Editing a minibinder against a halobacterial universal stress protein

The target is a nucleotide-binding universal stress protein of the UspA family, from Halobacteria.

Target sequence: MQRALVVVDDTDAHRKLLQEAAEFTKNTDSELVLFSWLTPERVEENFDALESIERMEGTTYSEPDALDAARTFAREFANETLGHAEGTVEYEIATRIVDDDDVGTAILDTADEKGCDHVFIAGRKRSPTGKVLFGDTTQQVILNFDGPVTTMMN

Starting binder: DLRDIKFLVIYRIRSYKAKSAEEVEEIVKKIVEYFRKKNGDEEEDEELFEEVLKFAKKVLEDYQSQ

A model of the two together, with the target as the first chain:
């Protein structure tokens, strides 16, 4: 059985990426692993925002709650992006809290742990001359993943 | 940033165990207003509010069905 890791984020590029990954599995017994992540800095910023909104209540930030939010985001993202087709796609969700510098390593480690033989990852930017430039994360995955890597630029 | 708004919505609904659509609408109003003021926007964004509210109601619905 083939397994493919798909990086998720709330952008049009990532919506198209998940749609392509789902199409890739359409006539196979393949499964998807949806990779969702947060940075510790983003978690802290969101907690500070919530304290401000709720007028402070002494609630401490919780890693399990942050991971639950990341998993919930990925589930709702898949439901919205795939619509009725979601029920025909086998997937699980992998969540991580990692620094930006470590996201590429986390993707590679998760792909290995889950037995993924394909990675779907969005490209980050284009140069002024139109040449495609990968971000550090995407470049690290392309160079180090032992298998196909599919990218979506937008 | 819509992603940050969505994460806050999820966290507030699930960790604080929101119980009703009325509570969720109030949460969404507060979160959207927070980001509007943080970004220096003078006008309310009704389209953003409706998008976030739709997302939040789905999150509540899924939470209550577990």
């Amino acid at each position: 059985m083939q397994r493919a890791l798909v990086v998720v984020d709330d952008t049009d590029a990532h919506r198209k990426l998940l749609q392509e990954a789902a199409e890739f599995t359409k006539n196979t017994d393949s499964e998807l692993v949806l990779f969702s992540w947060l940075t510790p800095e983003r978690v802290e910023e969101n907690f500070d925002a919530l304290e401000s909104i709720e007028r402070m209540e002494g609630t401490t930030y919780s890693e399990p709650d942050a991971l639950d939010a990341a998993r919930t985001f990925a589930r709702e993202f898949a439901n919205e992006t795939l619509g009725h087709a979601e029920g025909t796609v086998e997937y699980e969700i992998a969540t991580r809290i990692v620094d930006d510098d470590d996201v590429g390593t986390a993707i590679l480690d998760t792909a290995d742990e889950k037995g993924c033989d394909h990675v779907f990852i969005a490209g980050r930017k284009r140069s002024p001359t139109g040449k495609v430039l990968f971000g550090d994360t995407t470049q690290q995955v392309i160079l180090n993943f032992d298998g196909p890597v599919t990218t979506m630029m937008n | 940033d819509l992603r940050d708004i969505k994460f806050l919505v999820i966290y507030r609904i699930r960790s604080y165990k929101a119980k009703s659509a009325e509570e969720v609408e109030e949460i969404v109003k507060k979160i959207v207003e927070y980001f509007r003021k943080k970004n220096g926007d003078e006008e309310e964004d009704e389209e953003l509010f409706e998008e976030v509210l739709k997302f939040a109601k789905k999150v509540l619905e899924d939470y209550q069905s577990q």

The site is largely helical, mixing acidic target residues such as Asp9, Asp10, Asp68 and Glu76 with nonpolar Leu50, Ile53, Ala69 and Phe73. All structures and binding effects here are model predictions, not experimental findings. Each design edits the parent, the best binder so far, and edits carry forward only when their design becomes the new parent.

Q: Would I31F with D62Y be expected to raise or lower binding?

A: Raise it, most likely. In binder helix 2, Phe31 keeps isoleucine's contact with target Ile53 and also reaches Leu50. In helix 3, Tyr62 rests against target Arg75, replacing an aspartate that sat near the like-charged Glu76. Broader nonpolar packing and less repulsion could both contribute. This design becomes the parent.

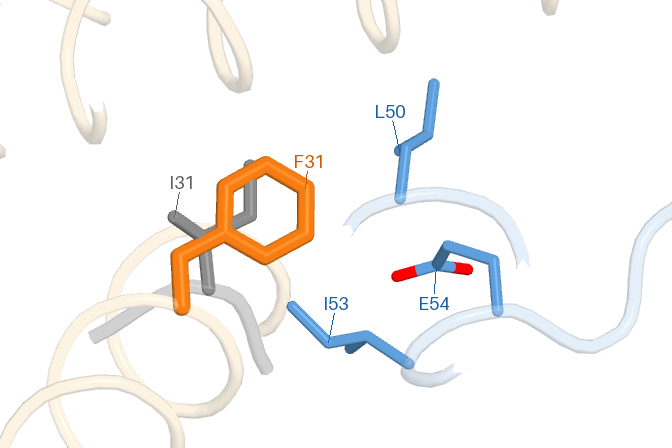
I31F beside target Leu50, Ile53 and Glu54, with the old side chain gray, the new one orange and target residues blue. Only one of the repeated predictions is pictured each time, with dashes for its possible hydrogen bonds; the text follows the consensus of the predictions, so the two can differ.

Q: Do D4E and R14E improve the binder?

A: It appears not; predicted binding hardly changes. In helix 1, position 4 trades a salt bridge with target Arg42 for a hydrogen bond to Asn46. Position 14 trades bridges with target Asp65 and Asp68 for a hydrogen bond to Thr72. Either the new bonds compensate or those bridges contribute little.

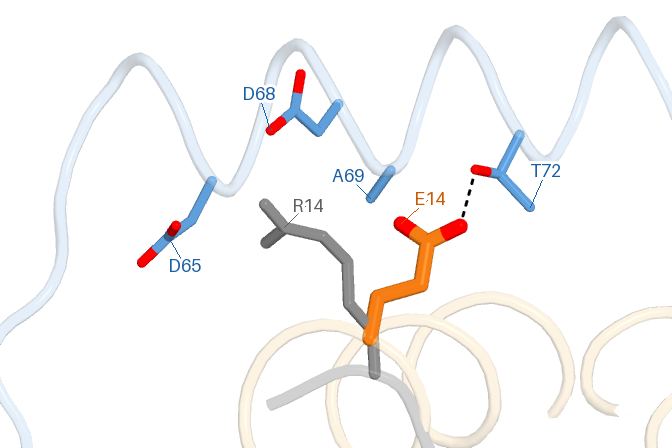
R14E near target Asp65, Asp68 and Thr72.

Q: If Y16L and Y34V were the only differences from the parent, would binding remain the same?

A: No, it is predicted to decrease. The binder's loop residue Tyr16 touches target Met56 and hydrogen-bonds to Tyr61, while Tyr34 in helix 2 covers target Ala49 and Ile53. Neither smaller replacement holds a steady contact, and either loss could be responsible.

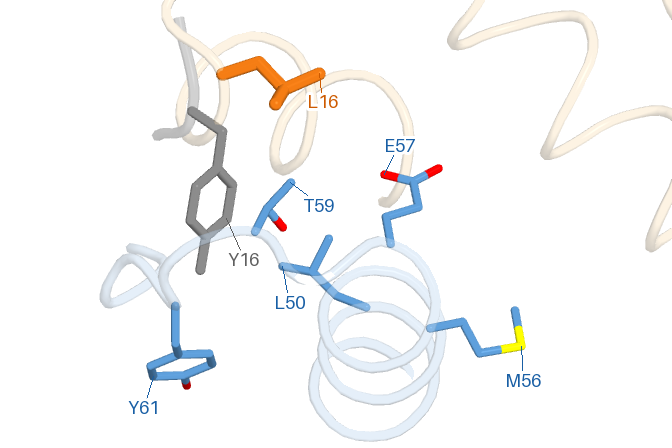
Y16L near target Met56 and Tyr61.

Q: Would L8F, Y34F and K58A be expected to strengthen or weaken binding?

A: Weaken it greatly, most likely. In helix 1, Phe8 adds target Leu50 to leucine's contacts with Asn46 and Ala49. Phe34 keeps target Ile53 but exchanges Ala49 for Met56, and position 58 in helix 3 only grazes the target either way. Binder Arg12 loses its bridge to target Glu54 and gains one to Glu57. These shifts do not readily explain so large a drop.

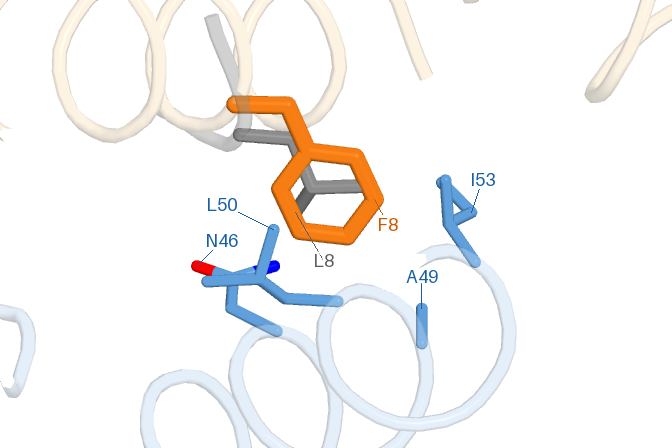
L8F beside target Asn46, Ala49 and Leu50.

Q: Is the binder improved by L8W and Y16I?

A: It appears not; predicted binding worsens sharply. Trp8 retains the contacts with target Asn46 and Ala49, even adding a hydrogen bond to Asn46, while Ile16 gives up target Met56 and Tyr61. A large ring may fit position 8 poorly, but neither design tests it alone.

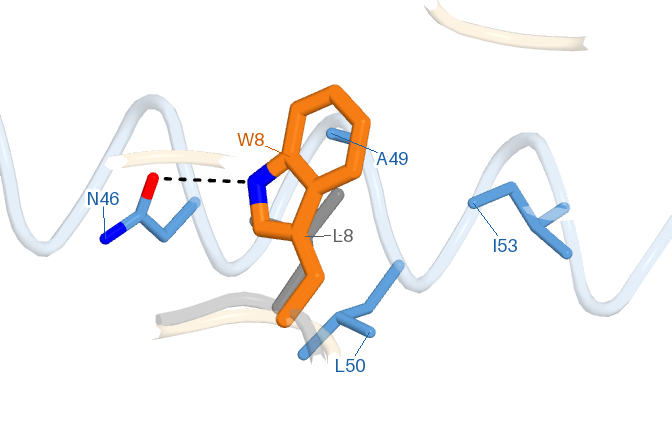
L8W beside target Asn46 and Ala49.

Q: With I10H, K54H and Y63R, would binding stay the same?

A: No, it is predicted to fall steeply, and no reliable bound arrangement emerges. In the parent, Ile10 of helix 1 lies against target Ala69, Thr72 and Phe73. From helix 3, Lys54 pairs with target Glu80, and Tyr63 hydrogen-bonds to Asp68 and Thr72. Polar histidine may suit the largely nonpolar patch poorly, though any of the edits could matter.

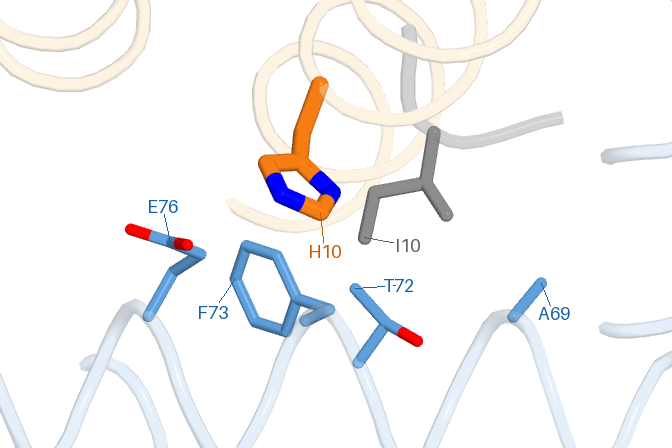
I10H near target Ala69, Thr72 and Phe73.

Q: Would Y11L, Y34Q and Y63E be expected to raise or lower binding?

A: Lower it substantially, most likely, and the binder shifts. Tyr11 in helix 1 spans target Phe47, Ala66 and Ala69, whereas Leu11 meets Leu38 and Asn46. Gln34 leaves target Ala49 and Ile53 for Glu76 and Glu80, and Glu63 loses tyrosine's hydrogen bonds. Together, the tyrosines probably help seat the binder.

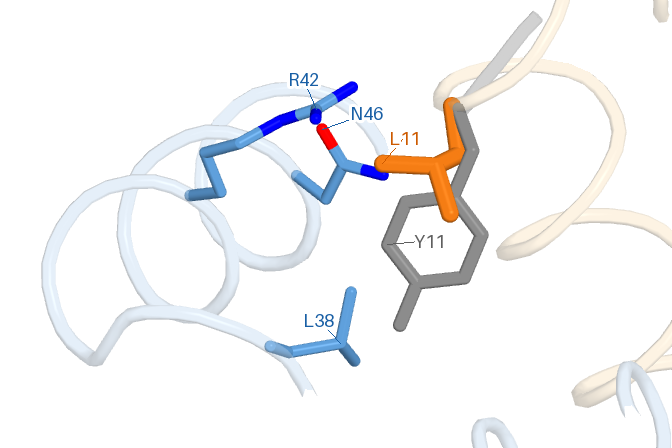
Y11L near target Leu38, Arg42 and Asn46, with the old binder laid onto the new pose.

Q: Do D1Q, I10G and Y11H make a better binder?

A: It appears not; predicted binding is much weaker. At the binder's N-terminus, Gln1 loses aspartate's salt bridge with target Arg42. Gly10, lacking a side chain, merely brushes target Thr72. His11 hydrogen-bonds to target Asp68 and the Asp65 backbone but leaves Phe47 and Ala66. The polar gains apparently cannot repay the losses.

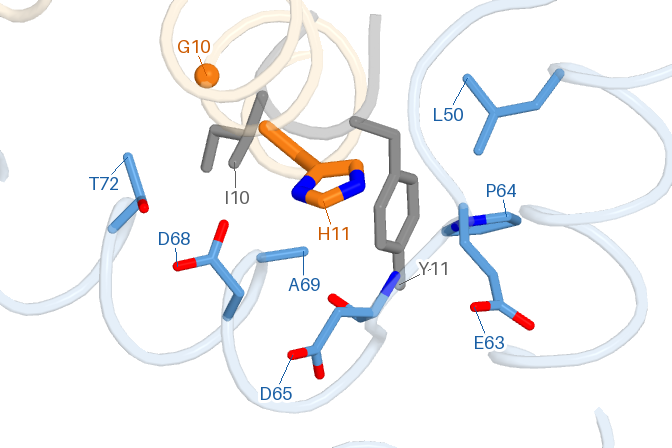
Y11H and I10G near target Asp65, Asp68, Ala69 and Thr72.

Q: If only Y16W and F55R were changed, would binding remain the same?

A: No, a large decrease is predicted, with no dependable placement of the binder. The edits remove Tyr16, which bonds to target Tyr61, and Phe55 of helix 3, which lies against target Phe73 and Glu76. Arginine could in principle pair with that glutamate, but may be a poor substitute for an aromatic ring.

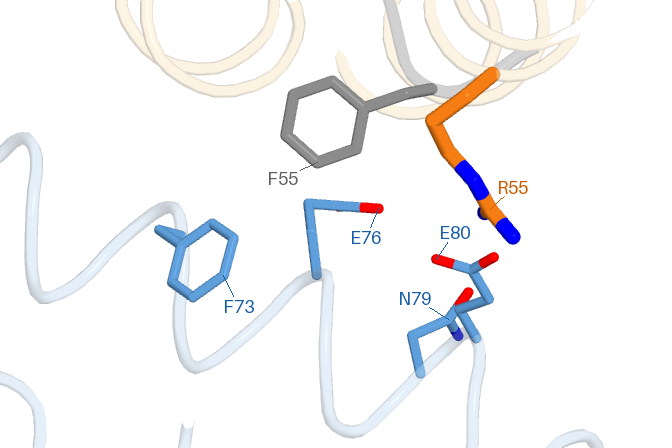
F55R near target Phe73 and Glu76.

Q: Would L8F, Y16N and V59T be expected to strengthen or weaken binding?

A: Weaken it severely, most likely; the modelled position is again uncertain. Binder Val59 in helix 3 only skims target Glu76, so the ring beside target Asn46 and Ala49, or the change to binder Tyr16, seems the likelier cause. Every design with an aromatic residue at position 8 fares badly, always alongside other edits.

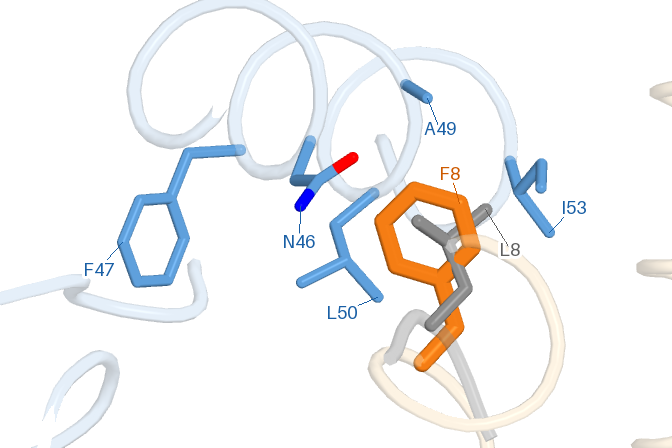
L8F near target Asn46, Ala49 and Leu50.

Q: Is the binder improved by R3Y, K6M and I10N?

A: It appears not; predicted binding worsens greatly. In helix 1, Arg3 pairs with target Asp9 and hydrogen-bonds to the Trp37 backbone, while Lys6 pairs with Asp10. Tyr3 and Met6 both touch target Phe73 but lack the charge those aspartates attract. Asn10 bonds to the target's Ala69 backbone, yet both it and binder Phe7 lose Phe73.

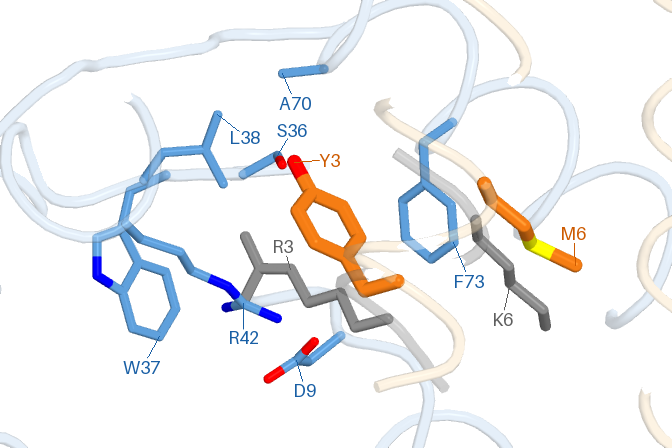
R3Y and K6M near target Asp9, Trp37, Arg42 and Phe73.

Q: With F7Y, F31S and Y62W, would binding stay the same?

A: No, it is predicted to drop markedly, with the binder docking differently. Phe7 in helix 1 nestles among target Leu38, Ala69, Ala70 and Phe73; Tyr7 keeps Ala69 but moves toward Phe47 and Tyr61. Ser31 loses target Leu50 and Ile53, and Trp62 leaves Arg75 for the Ile53 area. An added hydroxyl may be unwelcome in the nonpolar pocket, though the other edits could also drive the move.

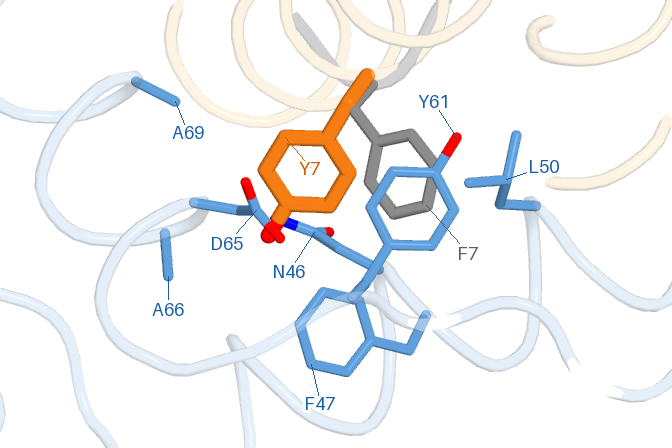
F7Y near target Phe47, Tyr61 and Ala69, with the old binder laid onto the new pose.

Q: Would L8Q and I10E be expected to raise or lower binding?

A: Lower it, most likely, in a different orientation. The positions roughly swap partners: Gln8 goes to target Asp68, Ala69 and Thr72, and Glu10 to Asn46, Ala49 and Leu50. Each finds a hydrogen bond, but the parent's arrangement seems to depend on nonpolar side chains at one or both.

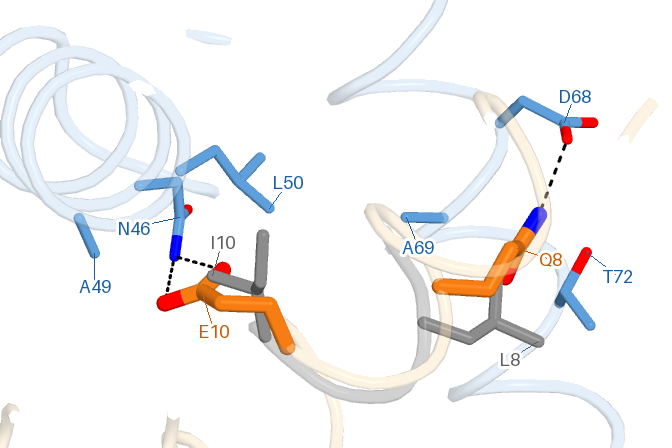
I10E and L8Q near target Asn46, Leu50, Asp68 and Thr72, with the old binder laid onto the new pose.

Q: Do R14S, Y16H and K30R improve the binder?

A: It appears so; predicted binding rises, and this design becomes the parent. In helix 2, Arg30 exchanges lysine's contact with target Ile53 for a salt bridge to Glu57, which binder Arg12 now also engages. Ser14 gives up the bridges to target Asp65 and Asp68, and His16 makes no lasting contact. Charge pairing at Glu57 plausibly helps, although no edit is isolated. Losing Tyr16's contacts is evidently tolerable here, so that loss alone may not explain the earlier drops.

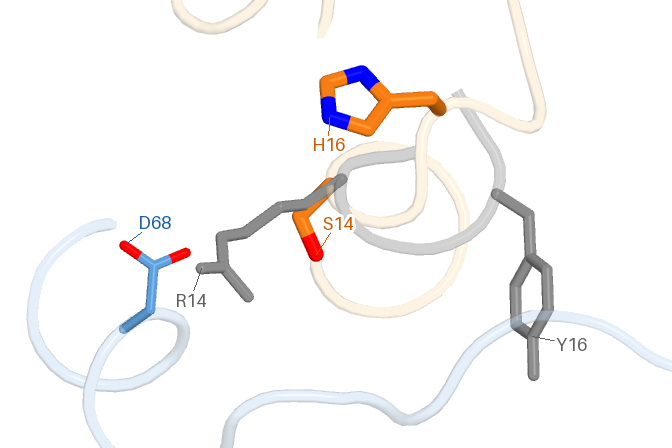
Y16H and R14S with target Asp68, the old binder laid onto the new pose.

Q: If R3E, Y34L and Y62F were the only differences from the parent, would binding remain the same?

A: No, it is predicted to decrease sharply. Glu3 pairs with target Arg42 but puts negative charge near Asp9 and loses the Trp37 backbone bond. Leu34 keeps target Ile53 without Ala49 or Ser52, and Phe62 lacks the hydroxyl for bonding to Arg75. The new salt bridge seems insufficient compensation.

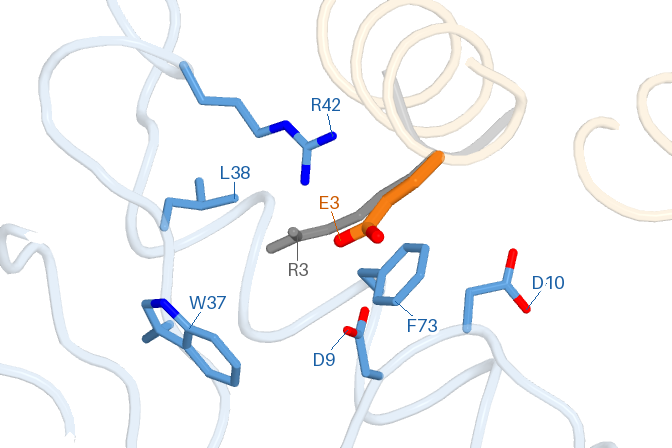
R3E near target Asp9, Trp37 and Arg42.

Q: Would R3K, I10L and F31Y be expected to strengthen or weaken binding?

A: Weaken it considerably, most likely. Leu10 preserves isoleucine's partners, and Tyr31 keeps phenylalanine's while adding a hydrogen bond to target Glu54. Lys3, however, loses target Asp9 and Trp37, touching only Asp10, which binder Lys6 releases. This suggests that arginine's branched hydrogen-bonding tip matters beyond its charge.

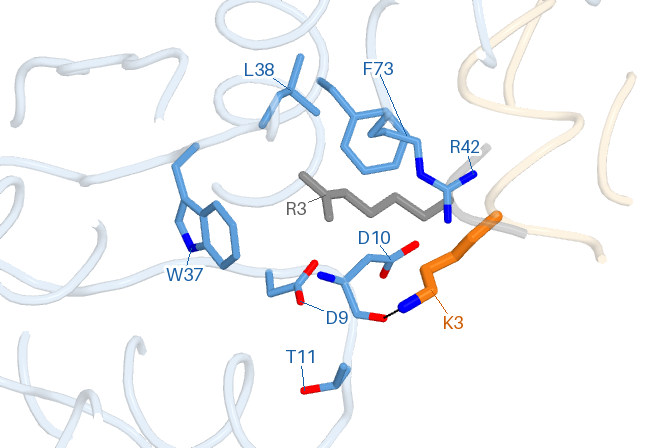
R3K near target Asp9, Asp10 and Trp37.

Q: Is the binder improved by K6D, Y34V and V59S?

A: It appears not; predicted binding is far poorer, and no convincing complex forms. Asp6 replaces a salt-bridge partner of target Asp10 with a like charge. Valine probably cannot match Tyr34's reach across target Ala49, Ser52 and Ile53, and Ser59 replaces a valine that touches Thr72.

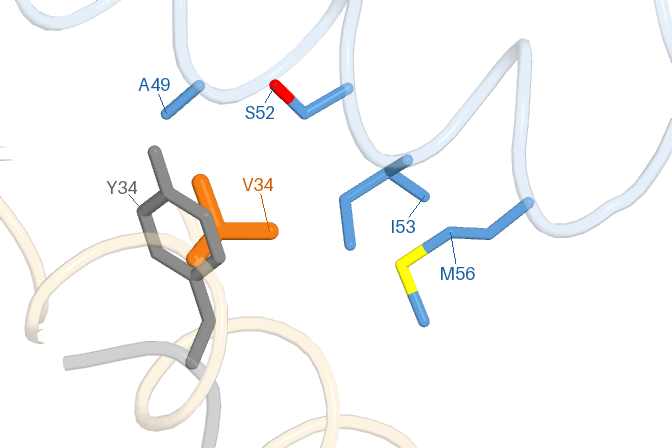
Y34V near target Ala49, Ser52 and Ile53.

Q: With R3M, D4Q and R12M, would binding stay the same?

A: No, a steep decrease is predicted. These helix 1 residues lose their salt bridges with target Asp9, Arg42 and Glu57, respectively. Met3 finds target Phe73, Gln4 bonds to Asn46 and the Glu45 backbone, and Met12 finds Leu50. Neutral contacts seem a poor exchange for these charge pairs together.

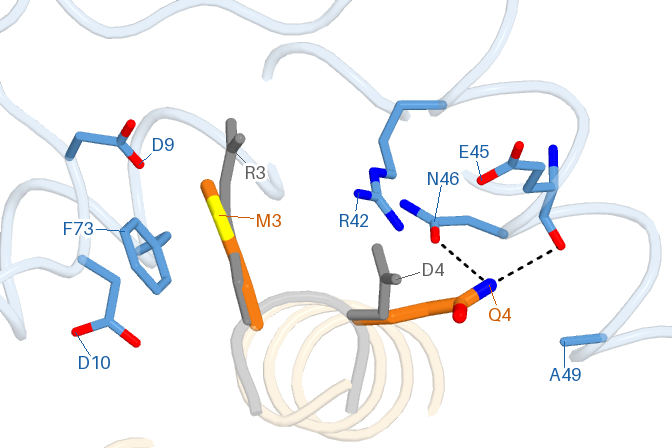
R3M and D4Q near target Asp9, Arg42, Glu45, Asn46 and Phe73.

Q: Would R3S and F7K be expected to raise or lower binding?

A: Lower it, most likely, and the binder settles differently. Short Ser3 loses arginine's links to target Asp9 and Trp37. Lys7 leaves the nonpolar pocket beside target Phe73 and pairs with Asp65, consistent with a charged group avoiding burial.

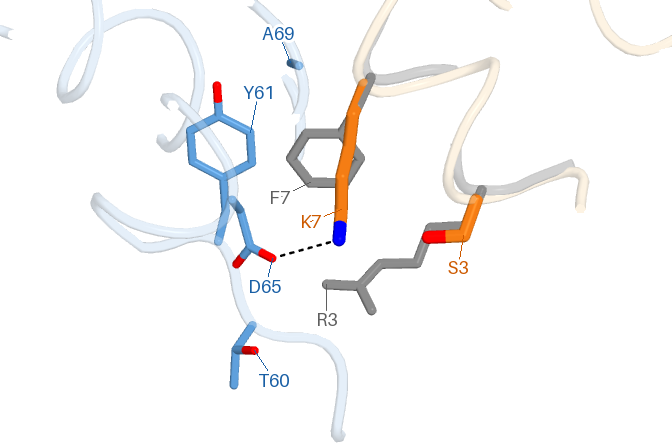
F7K and R3S with target Tyr61, Asp65 and Ala69, the old binder laid onto the new pose.

The best design overall carries R14S, Y16H, K30R, I31F and D62Y. It is predicted to bind far better than the starting binder, with a confidently modelled interface.

Final binder: DLRDIKFLVIYRISSHKAKSAEEVEEIVKRFVEYFRKKNGDEEEDEELFEEVLKFAKKVLEYYQSQ

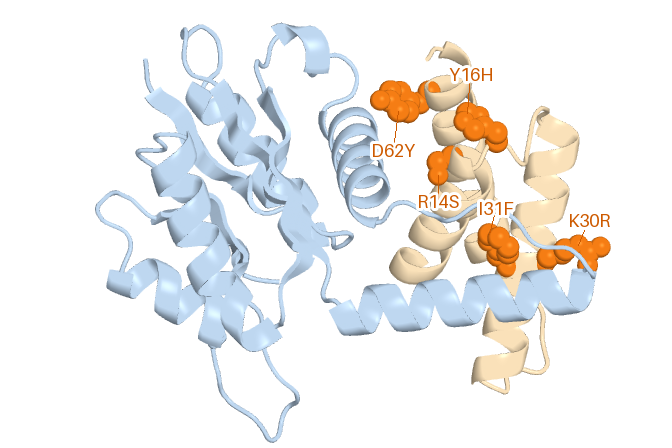
The final complex, with the target pale blue, the binder pale orange and side chains that differ from the start as orange spheres.

The predictions favor a nonpolar center on binder helix 1: Phe7 and Ile10 against target Ala69 and Phe73, Tyr11 against Phe47 and Ala66, and a modestly sized Leu8 beside Asn46. In helix 2, they favor aromatic Phe31 and Tyr34 around target Ile53. In helix 3, they favor Phe55 against target Glu76, with Tyr62 bonding to Arg75 and Tyr63 to Asp68 and Thr72.

Around this center, they favor positive binder residues facing target acids: Arg3 at Asp9, Lys6 at Asp10, Arg12 and Arg30 at Glu57, and Lys54 and Lys58 at Glu80. Binder positions 14 and 16 need no firm target contact.

The predictions disfavor replacing binder Arg3, even with lysine, putting polar residues at 7 or 10, placing large rings at 8, and removing Tyr11 or Tyr34. Because every design combines edits, these preferences are inferences from recurring patterns rather than effects of single residues.